The target is the head-tail adaptor protein: MNLKPGDMNCRIAISYVQSGRGPLGEPLPEKQVESGKAWAKRELVSGRKVRTLDQQQVVETCLFTVYPGVLVDIDWKITTKNLVYTVRNIDRKTDRIIITGEADGRHDRAGD

The starting antibody Fv, numbered sequentially along each chain, is: VH: EVQLVESGGGLVQPGGSLKLSCAASGFTFSDYYMNWVRQAPGKGLEWVARILSDFVNYDTYYADSVKDRFTISRDDSKNTAYLQMNNLKTEDTAVYYCARLNDFYGYGFDYWGQGTLVTVSS VL: QTVVTQEPSLTVSPGGTVTLTCGSSTGAVTELNQPNWVQQKPGQAPRGLIGSTSIRASGTPARFSGSLLGGKAALTLSGVQPEDEAEYYCLLKFGNDEVFGGGTKLTVL

A model of the two together, with the target as the first chain:
Amino acid sequence: MNLKPGDMNCRIAISYVQSGRGPLGEPLPEKQVESGKAWAKRELVSGRKVRTLDQQQVVETCLFTVYPGVLVDIDWKITTKNLVYTVRNIDRKTDRIIITGEADGRHDRAGD
Amino acid sequence: EVQLVESGGGLVQPGGSLKLSCAASGFTFSDYYMNWVRQAPGKGLEWVARILSDFVNYDTYYADSVKDRFTISRDDSKNTAYLQMNNLKTEDTAVYYCARLNDFYGYGFDYWGQGTLVTVSS
Amino acid sequence: QTVVTQEPSLTVSPGGTVTLTCGSSTGAVTELNQPNWVQQKPGQAPRGLIGSTSIRASGTPARFSGSLLGGKAALTLSGVQPEDEAEYYCLLKFGNDEVFGGGTKLTVL
């Protein structure tokens, strides 16, 4: 399927967690590092409702298609306006990168 | 046409304060991260600060040399970035550039202003 | 205190090929450092050339290419023109911080 610029309407920010050790070998607190932002095509692959206590959550899997050259890797985070996704898979094509992201969604309480 | 125009530079005594502005045009300013970079006379470039965009809470980052003295900010309704500089020191004397960070396509710091001179001397 | 190191100066003949390098005191340079290359001609504001290791910014001539080479970021100019005489700065990202190299003065003779 051809990639059309008009389909690239989801703003995303991409980040990862940097870990380190102190001078004595001790683990340092994890630090979120912002890698950059991109326009993406976002496509819902699956969403299911999960009841936790008296609340309902949506576990959501999305595809994010971005232009080549966007820096991203497995277990990195994709932040959108609504949700934060963890990168679970990356398919690197000649003209695009297709990213599979998984998030627990916040959902309205009326859907109990 | 992308344009960045810095202003607010001048002569100031050590311990003084100054606020720089960077007026942007020719692009959707709110979509881009903005940076300040300085160049002391006859020296190289030094990164000073970065401010992110609204949906990542306008997070800010600073070089250690200016931390707690300088504050970067932005007003997206005015297409303007700012650098508030307090407790200025002679080593802060430099031309201050604003630069756009274009991460959308990986272009990096693609557009720069012409700079504004800050001179800190007694 | 992270130091980013570039050759202080290099000379190339018109039409020649030259490679500028950019090393890090913290170890090998990787794509996570997001190498940038910036050109500055005398008396002028800087101009972005290359982002994300190898991506030419809009308007960057094709004779400029970026890469990772031997644990350093590299800027290669093939078919150098007289107007390429300038100072070239490398910029590396370390976490959320940026560090410029000292710059390479390229002379075209």
């Amino acid at each position: 399927m051809n990639l059309k610029p008009g389909d690239m309407n989801c703003r995303i920010a991409i980040s990862y967690v940097q870990s380190g050790r102190g001078p004595l070998g001790e683990p340092l607190p994890e630090k979120q590092v912002e890698s950059g932002k991109a326009w993406a095509k976002r496509e819902l692959v699956s969403g299911r409702k999960v009841r936790t206590l008296d609340q309902q959550q949506v576990v959501e899997t999305c595809l994010f298609t971005v232009y080549p050259g966007v820096l991203v890797d497995i277990d990195w985070k994709i932040t959108t306006k609504n949700l934060v996704y963890t990168v679970r898979n990356i398919d690197r094509k000649t003209d695009r990168i297709i990213i599979t992201g998984e998030a627990d969604g916040r959902h309205d309480r009326a859907g109990d | 046409e992308v344009q960045l125009v810095e202003s607010g530079g001048g002569l100031v005594q050590p311990g003084g304060s100054l606020k720089l502005s960077c007026a942007a045009s020719g692009f959707t300013f709110s979509d881009y991260y903005m940076n300040w970079v300085r160049q002391a006379p006859g020296k190289g470039l030094e990164w000073v600060a970065r401010i992110l965009s609204d949906f990542v809470n306008y997070d800010t980052y600073y070089a250690d040399s200016v931390k707690d003295r300088f504050t970067i900010s932005r007003d997206d309704s005015k297409n303007t970035a700012y650098l508030q500089m307090n407790n200025l020191k002679t080593e802060d004397t430099a031309v201050y550039y604003c630069a756009r960070l274009n991460d959308f396509y990986g272009y990096g710091f693609d557009y720069w202003g012409q700079g504004t001179l800050v001179t800190v001397s007694s | 205190q992270t130091v980013v190191t570039q050759e202080p100066s290099l000379t190339v003949s018109p039409g020649g090929t030259v490679t500028l390098t950019c090393g890090s005191s913290t170890g090998a340079v990787t794509e996570l450092n997001q190498p940038n290359w910036v050109q500055q001609k005398p008396g002028q504001a800087p101009r972005g050339l290359i982002g994300s290791t190898s991506i030419r910014a809009s308007g960057t001539p094709a004779r400029f290419s970026g890469s990772l080479l031997g644990g350093k970021a590299a800027l290669t100019l093939s078919g150098v023109q007289p107007e390429d005489e300038a100072e070239y700065y490398c910029l590396l990202k370390f976490g959320n911080d940026e560090v410029f190299g000292g710059g390479t003065k390229l002379t075209v003779l």

All structures and mutational effects described here are computed predictions rather than measurements.

## Variant 1

Heavy-chain Phe55, which rests against target Arg11, Ile12 and Ala13, is mutated to Leu. With this mutation, predicted recognition of the target improves greatly. Leucine keeps those contacts and adds target Thr80, suggesting that a branched aliphatic side chain fits better than a rigid ring. The variant becomes the parent sequence.

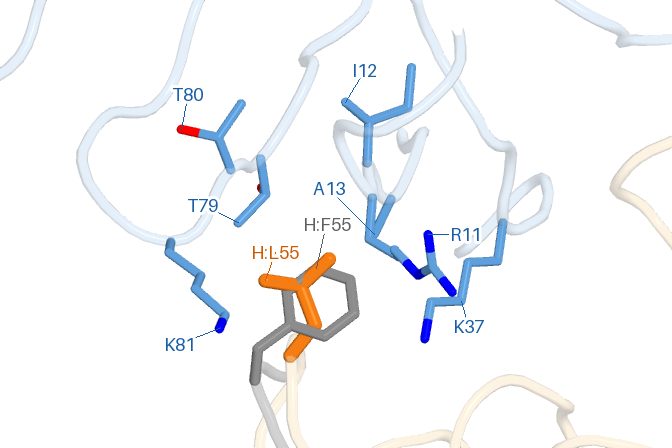
Heavy-chain Phe55 (gray) to Leu (orange), with target residues including Arg11, Ala13 and Thr80 in blue. Throughout, dashed lines are the polar contacts of just the one model drawn; only those that persist from model to model count as bonds in the text.

## Variant 2

Heavy-chain Phe104 to Pro replaces a residue that lies against target Lys37, Ala38 and Trp39 and shares a backbone hydrogen bond with Lys37. The predicted effect on binding is favorable, and the mutation is retained. Proline loses that bond and only grazes Lys37 and Trp39, so its contacts do not explain the gain; it may stiffen the loop.

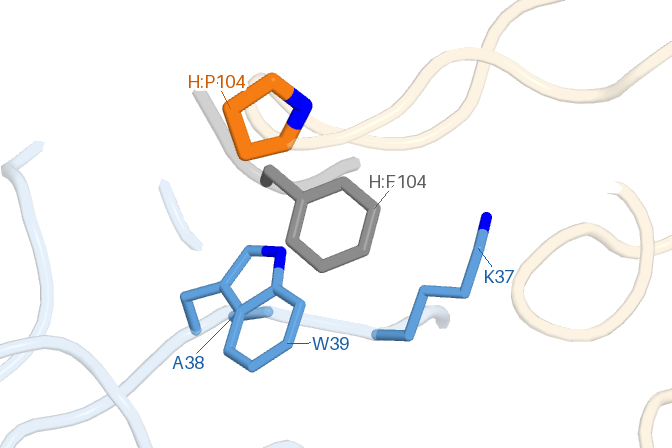
Heavy-chain Phe104 to Pro, beside target Lys37, Ala38 and Trp39.

## Variant 3

Heavy-chain Arg50 to Gly is paired with heavy-chain Leu55 to Lys. Arg50 forms a salt bridge with target Glu34, while Leu55 contacts target Arg11 through Ala13 and Thr79 through Lys81. Modelled binding falls sharply relative to the parent sequence. No reliable pose emerges, and either the lost bridge or a positive charge near Arg11 and Lys81 could be responsible.

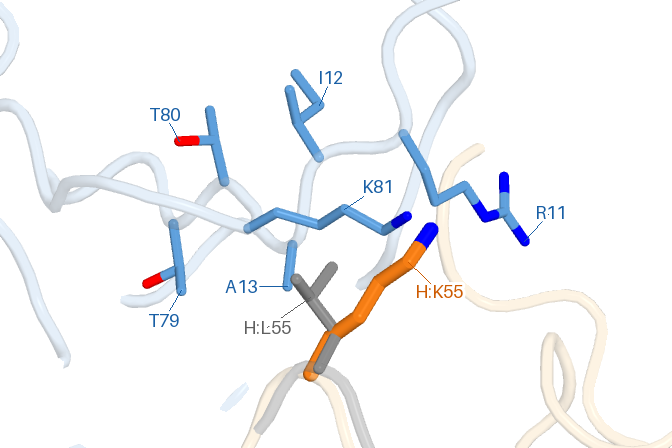
Heavy-chain Leu55 to Lys, overlaid on the parent pose near target Arg11, Thr80 and Lys81.

## Variant 4

Light-chain Leu32 to Tyr accompanies light-chain Gly95 to Ala. Leu32 sits against target Tyr16 and Trp76, and Gly95 brushes target Gln18 and Val33. If both are applied, binding is predicted to drop steeply. Tyrosine keeps leucine's partners, touches target Leu71 and hydrogen-bonds to target Asp73, while alanine grazes Val33. These contacts leave the loss unexplained, although crowding at either site is possible.

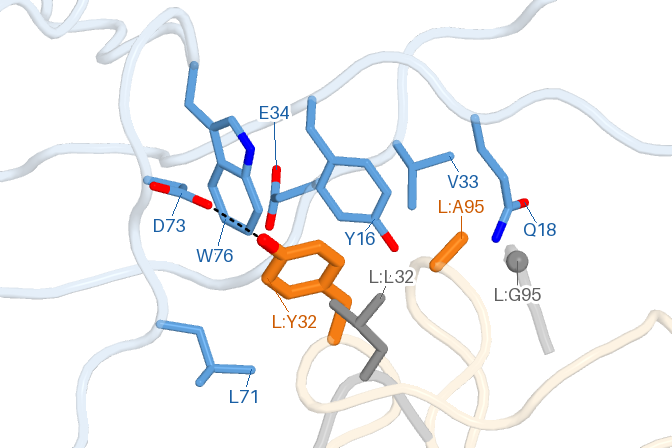
Light-chain Leu32 to Tyr and Gly95 to Ala, near target Tyr16, Val33, Asp73 and Trp76.

## Variant 5

Heavy-chain Asp31 to Ser and Leu52 to Tyr alter residues that, respectively, make a backbone hydrogen bond with target Arg11 and lean on target Glu34. Should both be made, recognition is expected to deteriorate severely. The antibody cannot be placed with confidence, perhaps because tyrosine is too bulky or a helpful negative charge is gone.

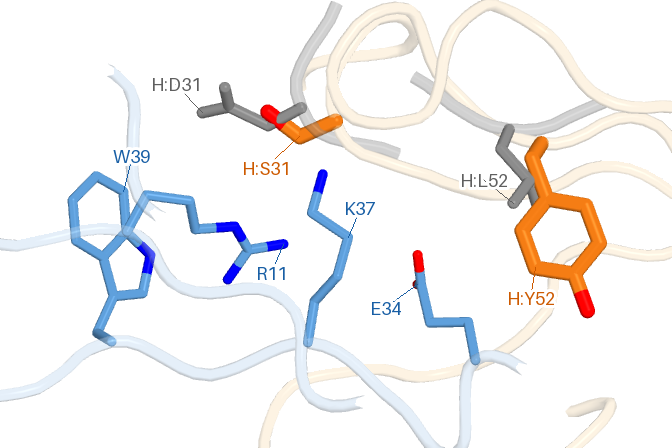
Heavy-chain Asp31 to Ser and Leu52 to Tyr, with target Arg11, Glu34, Lys37 and Trp39.

## Variant 6

Heavy-chain Tyr107, which hydrogen-bonds to target Glu34 and lies along Glu34 through Gly36, is mutated to Arg. The computed effect is roughly neutral, and the parent sequence stands. Arginine forms a salt bridge with Glu34, which plausibly offsets the lost packing.

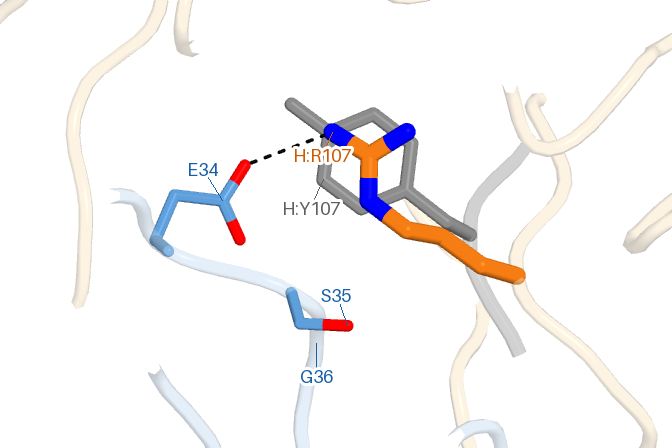
Heavy-chain Tyr107 to Arg, beside target Glu34, Ser35 and Gly36.

## Variant 7

Heavy-chain Tyr32 to Thr is combined with heavy-chain Tyr107 to Lys. Tyr32 skims target Lys37, and Tyr107 covers target Glu34 through Gly36. Per the model, binding moves little either way, and neither mutation is kept. Threonine still skims Lys37, and the new lysine finds no consistent partner. A salt bridge gained between heavy-chain Asp103 and target Lys37 may compensate.

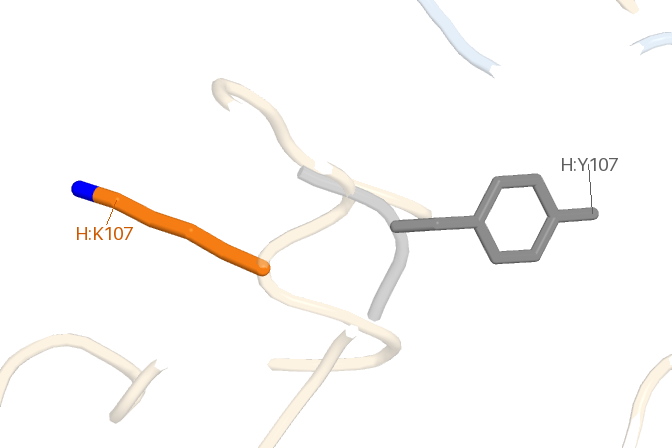
Heavy-chain Tyr107 to Lys, with the parent overlaid on the new pose and no target residue close enough to draw.

## Variant 8

Heavy-chain Asp31 to Pro and Arg50 to Ser are made together. Asp31 has a backbone hydrogen bond with target Arg11, and Arg50 pairs with target Glu34. If both are applied, predicted binding goes down sharply. No dependable pose results. The shared loss of Arg50 with variant 3 hints that its salt bridge matters, though neither variant isolates it.

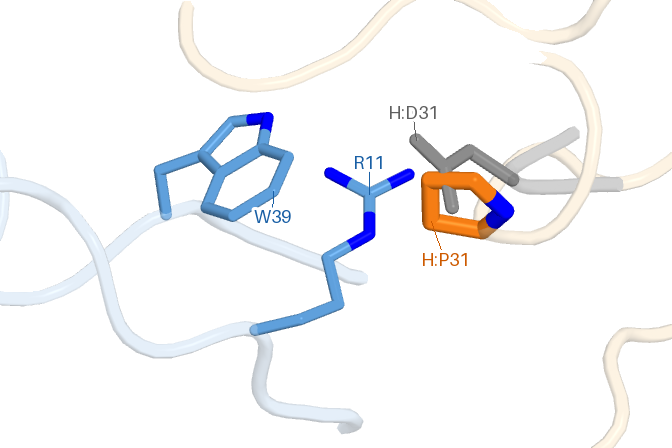
Heavy-chain Asp31 to Pro, with target Arg11 and Trp39.

## Variant 9

Heavy-chain Leu101 to Ile joins light-chain Ala57 to Val. Leu101 just reaches target Lys37, while Ala57 has no persistent target contact. Recognition is predicted to continue essentially unaltered, and the parent sequence stays. Neither new residue engages the target steadily, which probably explains the tolerance.

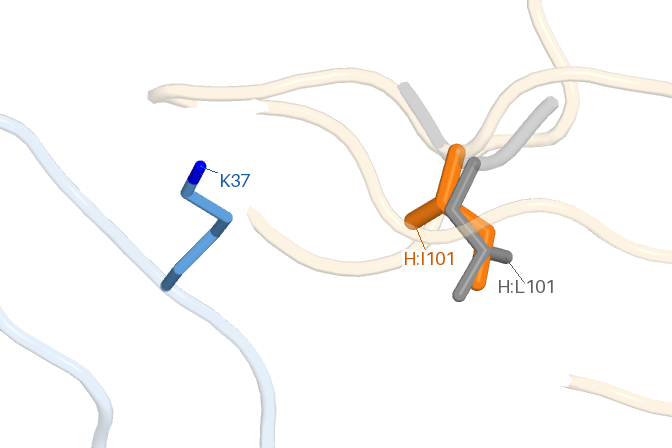
Heavy-chain Leu101 to Ile, near target Lys37.

## Variant 10

Heavy-chain Asp103, which forms a salt bridge with target Arg11 and touches target Lys37, is mutated to Gln. The predicted effect is strongly detrimental. No credible pose is found, possibly because a longer, neutral amide cannot replace a carboxylate beside two basic residues.

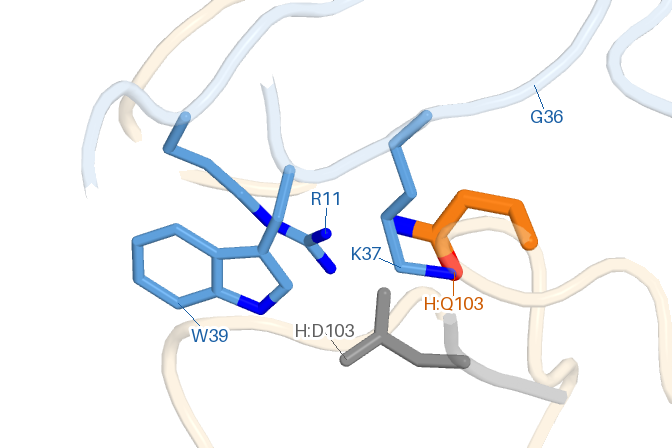
Heavy-chain Asp103 to Gln, overlaid on the parent pose near target Arg11 and Lys37.

## Variant 11

Heavy-chain Tyr33 to Val is paired with heavy-chain Tyr107 to Lys. Tyr33 contacts target Glu34 and Lys37, and Tyr107 spans target Glu34 through Gly36. Per the model, binding moves far below that of the parent sequence, and the pose is uncertain. Since Lys107 is tolerated in variant 7, the likelier cause is losing Tyr33, or both rings together.

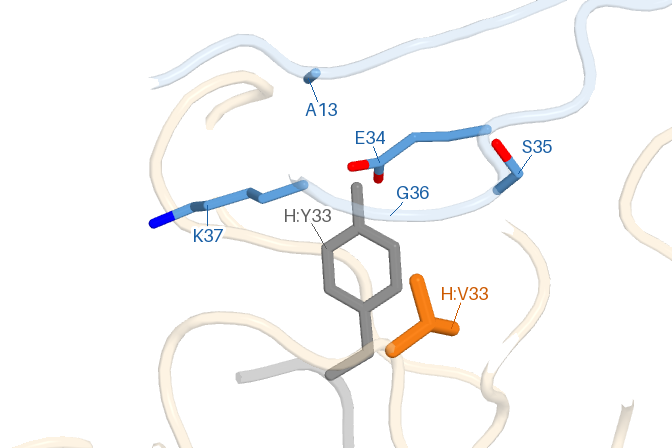
Heavy-chain Tyr33 to Val, with target Ala13 and Glu34 through Lys37.

## Variant 12

Heavy-chain Asp103 to Val again replaces the partner of target Arg11 and Lys37. If it is applied, binding is expected to fall steeply. As with glutamine, no reliable pose emerges. The similar result from two dissimilar neutral residues suggests that the negative charge is important.

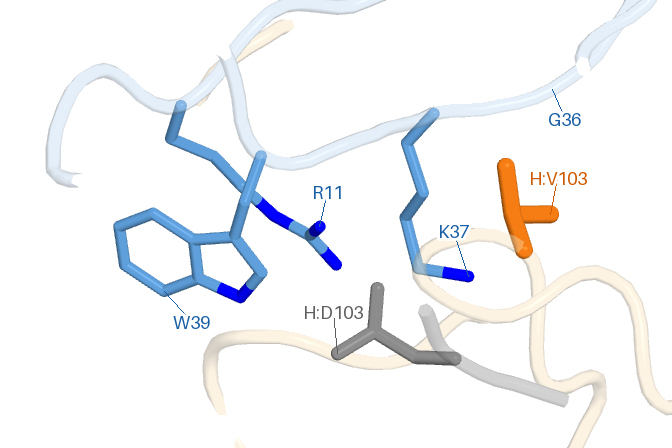
Heavy-chain Asp103 to Val, overlaid on the parent pose near target Arg11 and Lys37.

## Variant 13

Heavy-chain Tyr107 to Gln changes the residue lying along target Glu34 through Gly36. Should it be made, predicted recognition deteriorates. Glutamine makes no lasting contact, and it offers neither tyrosine's broad surface nor the positive charge that may let arginine or lysine compensate near Glu34.

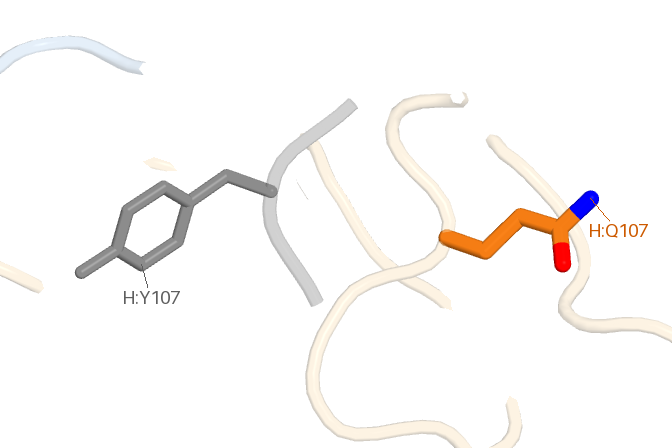
Heavy-chain Tyr107 to Gln, with the parent overlaid on the new pose and no target residue close enough to draw.

## Variant 14

Heavy-chain Ser53 to Asp accompanies heavy-chain Leu101 to Arg. Ser53 has no regular target partner, and Leu101 grazes target Lys37. The computed effect on binding is favorable, and both mutations enter the parent sequence. Asp53 forms salt bridges with target Arg11 and Lys37, while Arg101 lightly touches target Glu34. Better charge complementarity is the likely reason, although the two contributions cannot be separated here.

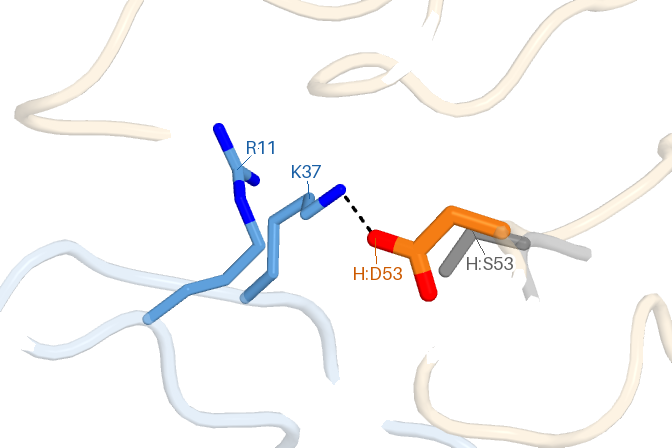
Heavy-chain Ser53 to Asp, beside target Arg11 and Lys37.

## Variant 15

Heavy-chain Phe109 to Leu is combined with light-chain Glu31 to Tyr. Phe109 makes no sustained target contact, and Glu31 brushes target Leu71. Modelled binding moves upward, and both are carried forward. Their own contacts change little, but heavy-chain Pro104 now meets target Val70, and heavy-chain Tyr107 rests on Leu71 and hydrogen-bonds to its backbone. Other contacts, with target Tyr67 and Ser35, are lost, so the gain may come indirectly from repositioned loops.

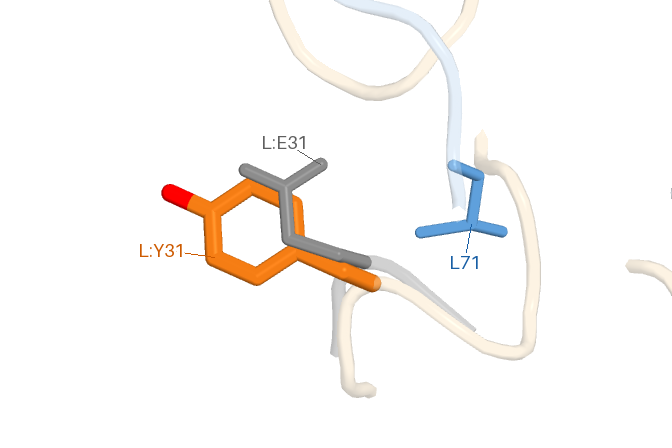
Light-chain Glu31 to Tyr, near target Leu71.

## Variant 16

Heavy-chain Arg101, which now forms a salt bridge with target Glu34, is returned to Leu. If this reversion is applied, predicted binding goes down, so arginine stays. Leucine has no stable target contact, supporting a contribution from the arginine's charge in this parent sequence.

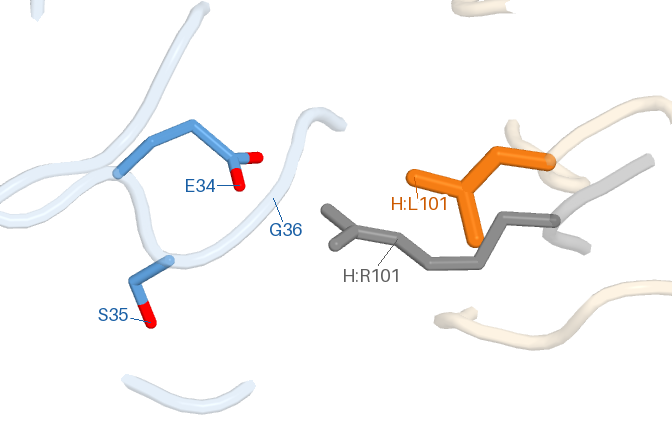
Heavy-chain Arg101 to Leu, near target Glu34, Ser35 and Gly36.

## Variant 17

Heavy-chain Val56 to Thr is paired with heavy-chain Pro104 to Asn. Val56 skims target Ala13 and Thr79, while Pro104 rests against target Ala38, Trp39 and Val70. Recognition is expected to remain about the same, and neither mutation is adopted. Threonine still skims Ala13, and asparagine hydrogen-bonds to the Trp39 backbone, perhaps making up for proline's packing.

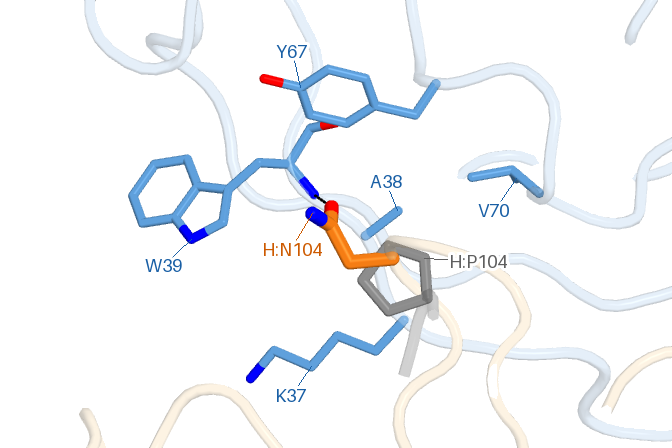
Heavy-chain Pro104 to Asn, near target Ala38, Trp39 and Val70.

## The final design and the target's preferences

The best design is variant 15, predicted to bind far better than the start and with a confidently modelled interface. It carries heavy-chain Ser53 to Asp, Phe55 to Leu, Leu101 to Arg, Phe104 to Pro and Phe109 to Leu, together with light-chain Glu31 to Tyr.

Its sequence is: VH: EVQLVESGGGLVQPGGSLKLSCAASGFTFSDYYMNWVRQAPGKGLEWVARILDDLVNYDTYYADSVKDRFTISRDDSKNTAYLQMNNLKTEDTAVYYCARRNDPYGYGLDYWGQGTLVTVSS VL: QTVVTQEPSLTVSPGGTVTLTCGSSTGAVTYLNQPNWVQQKPGQAPRGLIGSTSIRASGTPARFSGSLLGGKAALTLSGVQPEDEAEYYCLLKFGNDEVFGGGTKLTVL

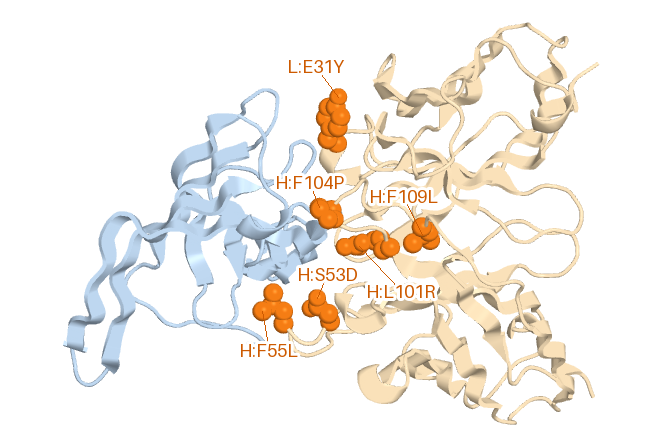
The final complex, with the target in pale blue, the antibody in pale orange and side chains that differ from the start as orange spheres.

The predictions favor a binder that complements two charged sites on the target's strands. Target Arg11 and Lys37 call for acidic partners, supplied by heavy-chain Asp53, Asp54 and Asp103. Target Glu34 calls for basic ones, supplied by heavy-chain Arg50 and Arg101 and light-chain Lys93.

Around these charges, the predictions prefer leucine to phenylalanine at heavy-chain position 55, and proline to phenylalanine at 104, where asparagine also appears acceptable. Heavy-chain position 107 accommodates tyrosine or a basic residue better than glutamine.

The clearest changes to avoid are neutral replacements of heavy-chain Asp103 and leucine in place of heavy-chain Arg101. On the less certain evidence of paired mutations, the predictions also favor keeping heavy-chain Asp31, Tyr33 and Arg50, avoiding lysine at heavy-chain position 55, and adding no bulk at heavy-chain Leu52 or light-chain Leu32 and Gly95.